Fitting a nanobody to an ArsR family transcriptional regulator

The site on this ArsR family transcriptional regulator posed a problem of mixed chemistry. Its strands displayed hydrophobic side chains, while the neighboring loop was crowded with aspartates and arginines. A binder had to cover the greasy surface without cutting nearby charges off from water and leaving them unpaired.

The target sequence was: MRDLLTLLPETRKRVLRYLCSCRDDDRPRTIQHISKEAKLSFSTVKKIILRELAPKGYVKVYEIGRVKIIVPTEKLKEVCEVLETEQAQ

The starting nanobody was: QVQLQESGGGLVQAGGSLRLSCAASGYTGPIRIMGWYRQAPGKEREFVAAIFSSGYTFYADSVKGRFTISRDNAKNTVYLQMNSLKPEDTAVYYCAAFRQARGRLTIYWGQGTQVTVSS

A model of the two together, with the target as the first chain:
Amino acid sequence: MRDLLTLLPETRKRVLRYLCSCRDDDRPRTIQHISKEAKLSFSTVKKIILRELAPKGYVKVYEIGRVKIIVPTEKLKEVCEVLETEQAQ
Amino acid sequence: QVQLQESGGGLVQAGGSLRLSCAASGYTGPIRIMGWYRQAPGKEREFVAAIFSSGYTFYADSVKGRFTISRDNAKNTVYLQMNSLKPEDTAVYYCAAFRQARGRLTIYWGQGTQVTVSS
Repeated sequence: MRDLLTLLPETRKRVLRYLCSCRDDDRPRTIQHISKEAKLSFSTVKKIILRELAPKGYVKVYEIGRVKIIVPTEKLKEVCEVLETEQAQ
Repeated sequence: QVQLQESGGGLVQAGGSLRLSCAASGYTGPIRIMGWYRQAPGKEREFVAAIFSSGYTFYADSVKGRFTISRDNAKNTVYLQMNSLKPEDTAVYYCAAFRQARGRLTIYWGQGTQVTVSS
């Protein structure tokens, strides 16, 4: 797990770090919010969420109106623990 | 569980205004997203507006500029100010609260309040 996370592009790590920062509260996230916080374009974040993270089960995506709400899953917790250890070093 | 109580519906002439309210109770912790949906006779329930506890709002295109959603976080109450009402706004309006738990987003619904806009 740790070695594979080290090889991830920085763009993916930035999205994951933001999602990990909110995993322990009931604040859903939008693609627009993640885009702002990760400093990535809306389209880049949408691709990462819909084509990479959601299919692998790290997030669930809900729609409220036209807005996508990104809900971290329990599977993301393992990734978050590794990323938090990496940052503390 | 979360309980939602709507009020403020009624009959109004086209061009008029109404203010809907919805108070949430029966829960622990804050409700991060609250909103309004509506259902006209013979149609599916459709999104109207939502607001995050942070104050971020979003609207359906059909109501943008005429409706304003707001909330009082201390009371966990959401409001819908409806201006420039049109007959096509006639529907039962439902309050919604969205709670995240265990990797899921759950929707809680009110009983609905009738809004009728006459021409």

All structures and binding effects here came from computation rather than experiment. Residues are numbered sequentially along each chain, not by an antibody scheme.

In the starting model, the nanobody's I33 in CDR1, F47 in the framework, F52 and F58 in CDR2, and F98 in CDR3 gathered around target I64, V67 and I69. Binder L105 lay against target Y62, and binder R32 formed a salt bridge with target D26. Each variant was made from the baseline, meaning the best design up to that point, and compared with it.

The first variant combined I33P and F98Y and was predicted to bind far worse. Both original residues had touched target I64, with I33 also reaching I69, but the variant could not be placed reliably on the target. Proline restricts the backbone and tyrosine brings a hydroxyl into greasy surroundings, so either mutation could have been responsible.

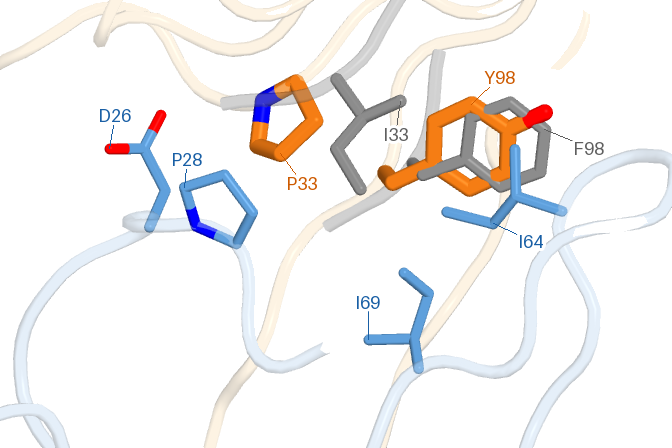
I33P and F98Y are shown near target D26, P28, I64 and I69, with old side chains in gray, new ones in orange and target residues in blue. Each close-up shows one of several predicted models, with close polar atoms joined by dashes; the text goes by what most predictions agree on, which may be fewer bonds.

P30V in CDR1, together with R104E in CDR3, was predicted to boost binding. Binder R104 had only grazed target K60, Y62 and V71, whereas the glutamate lay against K60, formed a salt bridge with it and hydrogen-bonded to Y62. Binder position 30 went from brushing target D26 to making no consistent contact. Reversing a charge beside a lysine seemed the likelier explanation, though neither mutation was tested alone. Both entered the baseline.

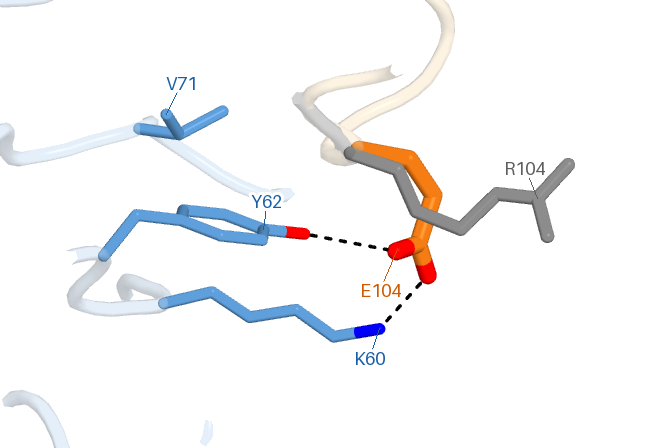
R104E is shown with target K60, Y62 and V71.

Pairing F52G with G103R in CDR3 was predicted to destabilize the complex severely. The F52 ring had rested on target P28 and I69, while G103 had skimmed the surface around V71, P72 and T73. No dependable model of the complex emerged. Removing a ring may have left a hole, and replacing glycine may have crowded the loop.

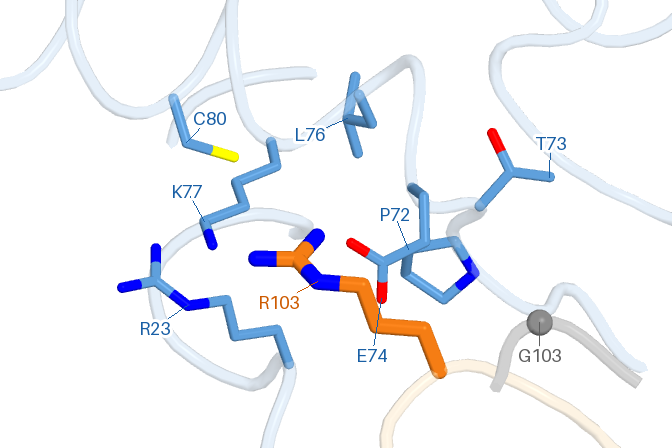
G103R appears beside target residues including R23, P72, T73 and E74.

Y56L in CDR2, made with F98E, was predicted to be highly damaging. Binder Y56 had lacked a consistent contact, but F98 had covered target I64. The variant's position on the target was uncertain. Putting a carboxylate against isoleucine was a plausible cost, although the leucine's share remained unknown.

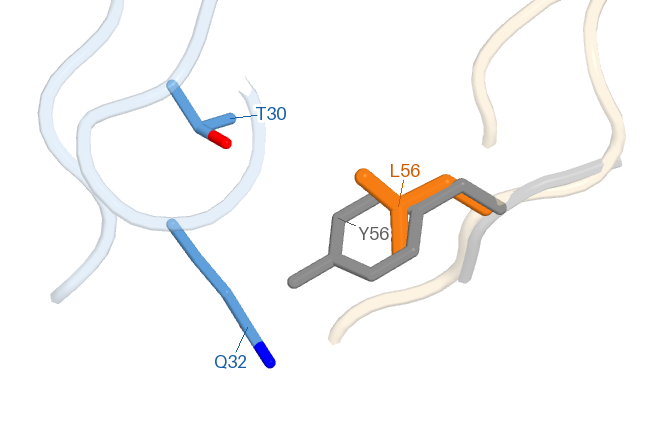
Y56L is shown near target T30 and Q32, with the variant overlaid on the earlier design's pose.

Y56R alone was predicted to stabilize the complex. Where the tyrosine had found no regular partner, the long, flexible arginine hydrogen-bonded to target Q32. Elsewhere, binder R32 settled against target D26 and P28, and binder Q100 bonded to the backbone of target D25, although binder F58 lost touch with target I64. The gains apparently outweighed that loss, and Y56R was carried forward.

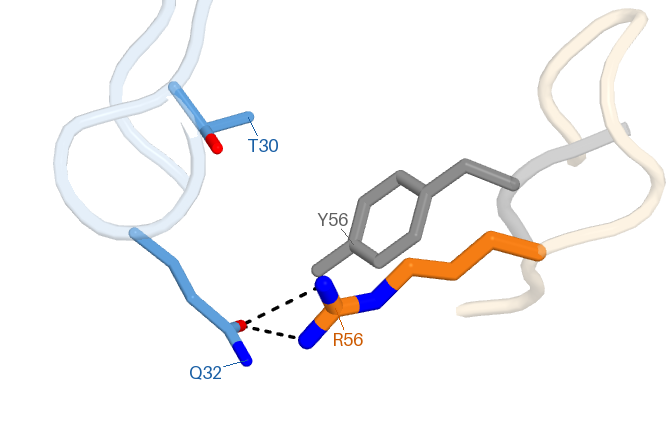
Y56R is drawn alongside target T30 and Q32.

A variant with I33R and G103D was predicted to diminish binding sharply. Binder I33 had nestled among target P28, I64 and I69, and G103 had made only glancing contacts. The variant gave no trustworthy arrangement to inspect, but both mutations added charge where it may have been difficult to accommodate.

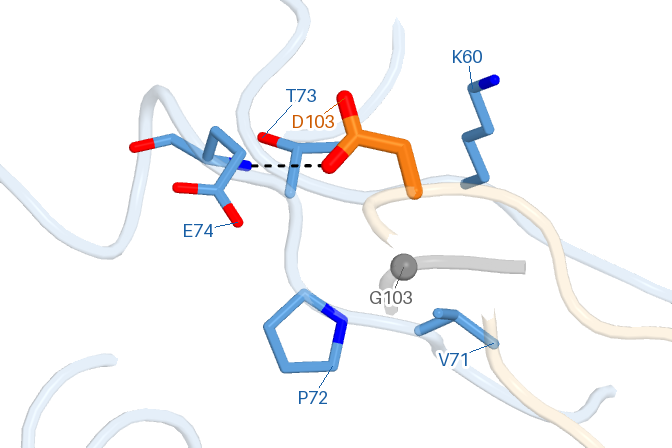
G103D is shown among target K60, V71, P72, T73 and E74.

With I33Y and L105W, the nanobody was predicted to bind much worse. In CDR3, L105 had touched target Y62 and I69 and made a backbone hydrogen bond to Y62, sharing I69 with binder I33. The larger rings may have overfilled this region, though without a reliable placement that remained a guess.

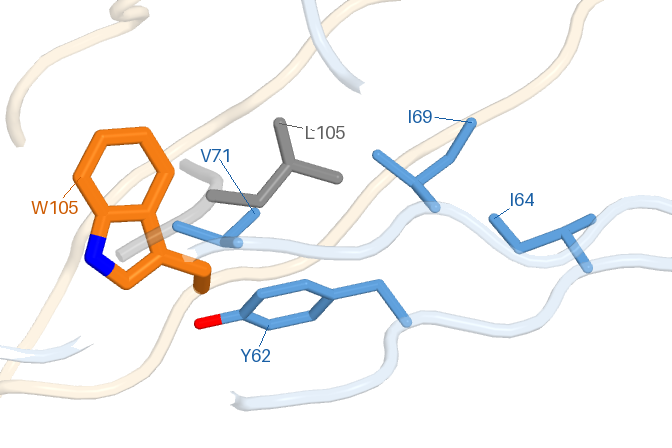
L105W is shown with target Y62, I64, I69 and V71.

The single CDR3 mutation Q100Y was predicted to destabilize the complex greatly. Tyrosine kept the glutamine's packing against target D26 and V71, added R27, and traded a hydrogen bond to the D25 backbone for one to the R27 backbone. Binder L105 also lost its contact with target I69. These changes did not readily explain so large a penalty.

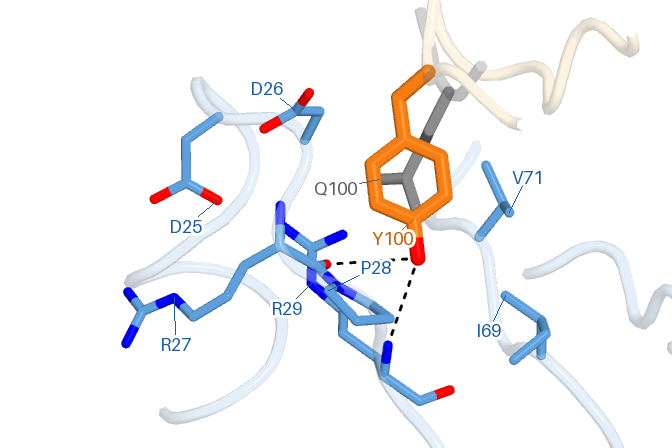
Q100Y appears beside target residues D25 through R29, I69 and V71.

I33L plus F52S was predicted to be very damaging. Between them, the original residues had covered target P28, T30, I64 and I69, and the variant found no convincing position. Serine probably gave up much of the ring's packing, but leucine branches differently from isoleucine and could not be assumed harmless.

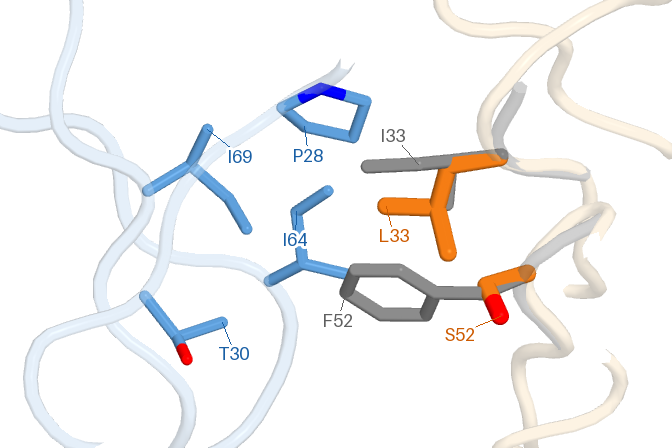
I33L and F52S are shown with target P28, T30, I64 and I69, with the variant superimposed on the earlier design's pose.

Combining I33V and L105A was predicted to diminish binding greatly. Both shortened side chains lost target I69, although the valine retained P28 and I64 and the alanine touched Y62 and V71. The backbone hydrogen bond to target Y62 disappeared, as did the salt bridge from binder E104 to target K60. New packing by binder F98 and a salt bridge from binder R102 to target D24 evidently did not compensate.

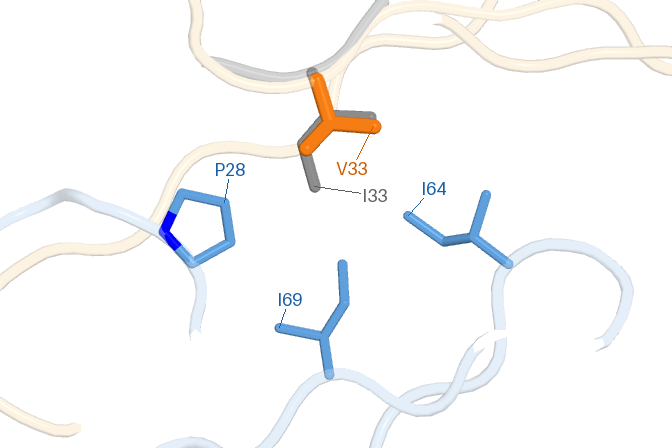
I33V is drawn with target P28, I64 and I69.

The variant carrying Q100F and L105I was predicted to bind worse. Phenylalanine spread across target P28, Y62, I69 and V71 but gave up the bond to the D25 backbone. Isoleucine touched target V71 in place of I69 and lost the backbone bond to Y62, and binder E104 lost its own bond to Y62. Despite a new backbone link between binder G103 and target P72, trading polar contacts for greasy ones seemed a poor exchange.

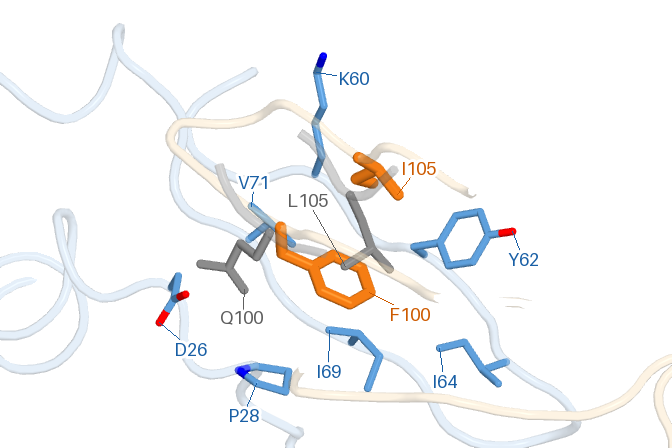
Q100F and L105I appear with target residues including P28, Y62, I69 and V71.

R32Y in CDR1, with the reversion R56Y, was predicted to be advantageous. Binder Y32 gave up the salt bridge to target D26, but lay against D26 and R29 and hydrogen-bonded to the R27 and R29 backbones and the R29 side chain. The restored Y56 now touched target P28 and H33, binder S53 bonded to target D26, and binder F58 regained target I64. Since Y56 had previously lacked a partner, its role may have depended on the residue at binder position 32. Both mutations passed into the baseline.

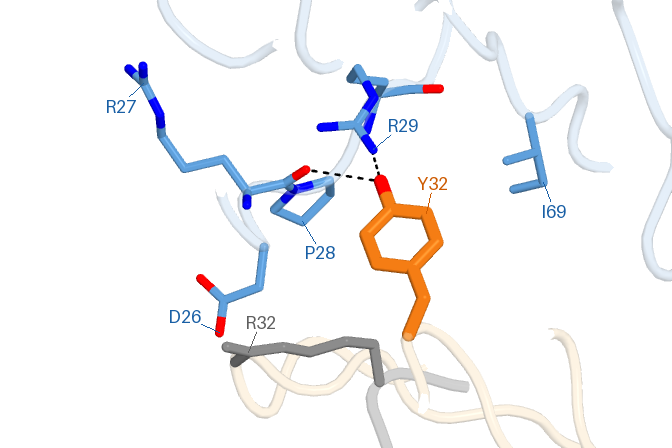
R32Y is shown with target D26, R27, P28, R29 and I69.

F52I by itself was predicted to destabilize the complex strongly. The phenylalanine had covered target P28, T30 and I69, whereas isoleucine held no lasting contact. Hydrogen bonds from binder Y32 to target R29 and from binder S53 to target D26 also vanished. Hydrophobicity alone was apparently insufficient, and the ring's reach and flat face may have helped position its neighbors.

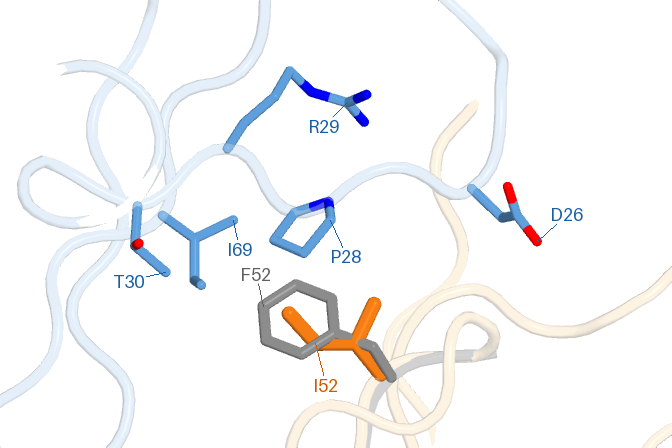
F52I is drawn near target D26, P28, R29, T30 and I69.

Y56S was predicted to diminish binding. Serine did not maintain the tyrosine's contacts with target P28 and H33. Binder Y32 also shifted its packing and lost its bonds to the target backbone, while binder Y27 gained a bond to target D26. This suggested that a large residue at position 56 helped steady the neighboring contacts.

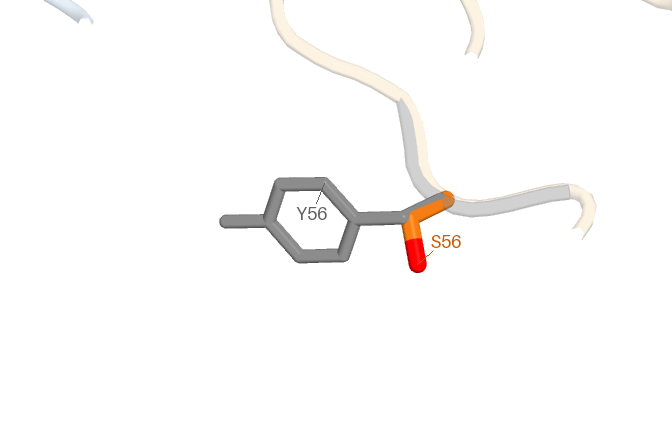
Y56S is shown with the old binder overlaid on the new pose and no target residue near enough to draw.

Together, E104Q and L105I were predicted to be severely damaging. The neutral glutamine only brushed the target, losing the salt bridge to K60 and the hydrogen bond to Y62. Isoleucine kept its backbone bond to target Y62 but again touched V71 instead of I69. Both charge and branching may have mattered, however conservative the substitutions looked.

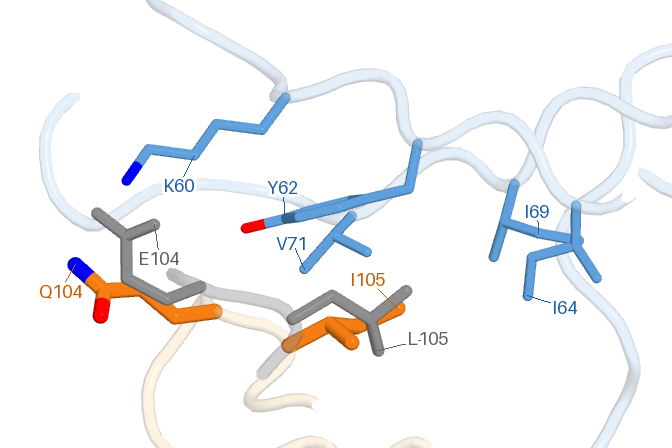
E104Q and L105I appear with target K60, Y62, I64, I69 and V71.

A nanobody bearing F58Q and the CDR3 mutation R102Y was predicted to bind far worse. Glutamine kept the phenylalanine's contact with target V67 but lost I64, while position 102 went from grazing target E74 to having no regular partner. Binder Y32 also lost its hydrogen bonds to the target loop. Reduced cover over I64 was a plausible cause, though the two mutations were not separated.

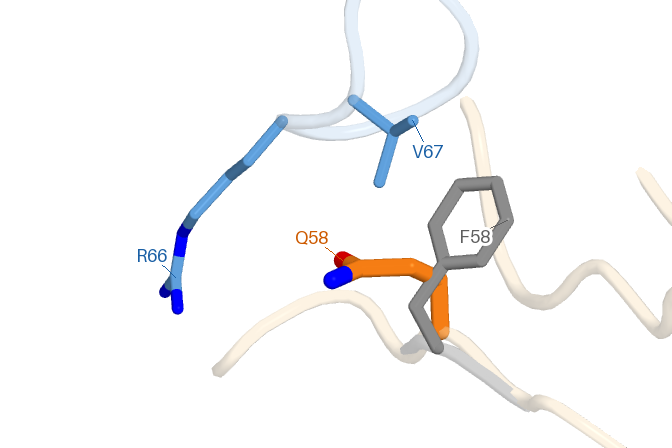
F58Q is shown near target R66 and V67, with the old binder superimposed on the new pose.

Q100I with G103R was predicted to destabilize the complex. The arginine formed salt bridges with target D24 and E74, and the isoleucine touched D26, P28 and V71. However, the hydrogen bond that Q100 made to target R29 in this baseline disappeared, along with those from binder Y32 to target R27 and R29. The new charge pairs were perhaps worth less than that network.

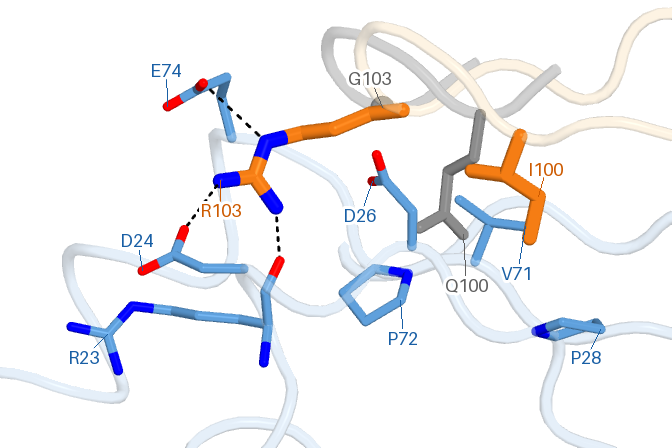
Q100I and G103R are drawn with target residues including D24, D26, P28, V71 and E74.

The best design overall was the baseline established by R32Y and R56Y, which was predicted to bind far better than the starting nanobody. Because position 56 had returned to tyrosine, it differed from the start only by P30V, R32Y and R104E.

Its sequence was: QVQLQESGGGLVQAGGSLRLSCAASGYTGVIYIMGWYRQAPGKEREFVAAIFSSGYTFYADSVKGRFTISRDNAKNTVYLQMNSLKPEDTAVYYCAAFRQARGELTIYWGQGTQVTVSS

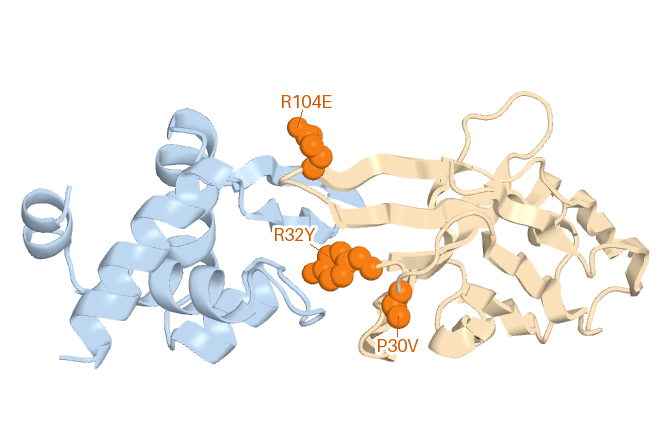
The whole final complex is shown with the target in pale blue, the binder in pale orange and the side chains that differ from the start as orange spheres.

The predictions favored a closely fitted hydrophobic center, with binder I33, F47, F58 and F98 around target I64, and binder I33, F52 and L105 on target I69. The evidence for an aromatic ring was clearest at position 52, where even isoleucine fell well short. Support for I33, F58, F98 and L105 came only from paired mutations, and F47 was never varied.

Around that center, the models favored specific polar partners. These were glutamate at binder position 104 for target K60 and Y62, and tyrosine at 32, serine at 53 and glutamine at 100 for the target loop from D26 to R29. Binder position 56 suited a long side chain, with arginine doing well alongside binder R32 and tyrosine alongside Y32. Glycine remained the safest choice at 103, although it was never changed alone.

The changes to avoid, according to these predictions, were adding charge to the hydrophobic center, shrinking or enlarging its side chains, and putting an aromatic ring at binder position 100. Extra packing or new salt bridges were not favored when they came at the expense of the hydrogen bonds to the target's loop and Y62.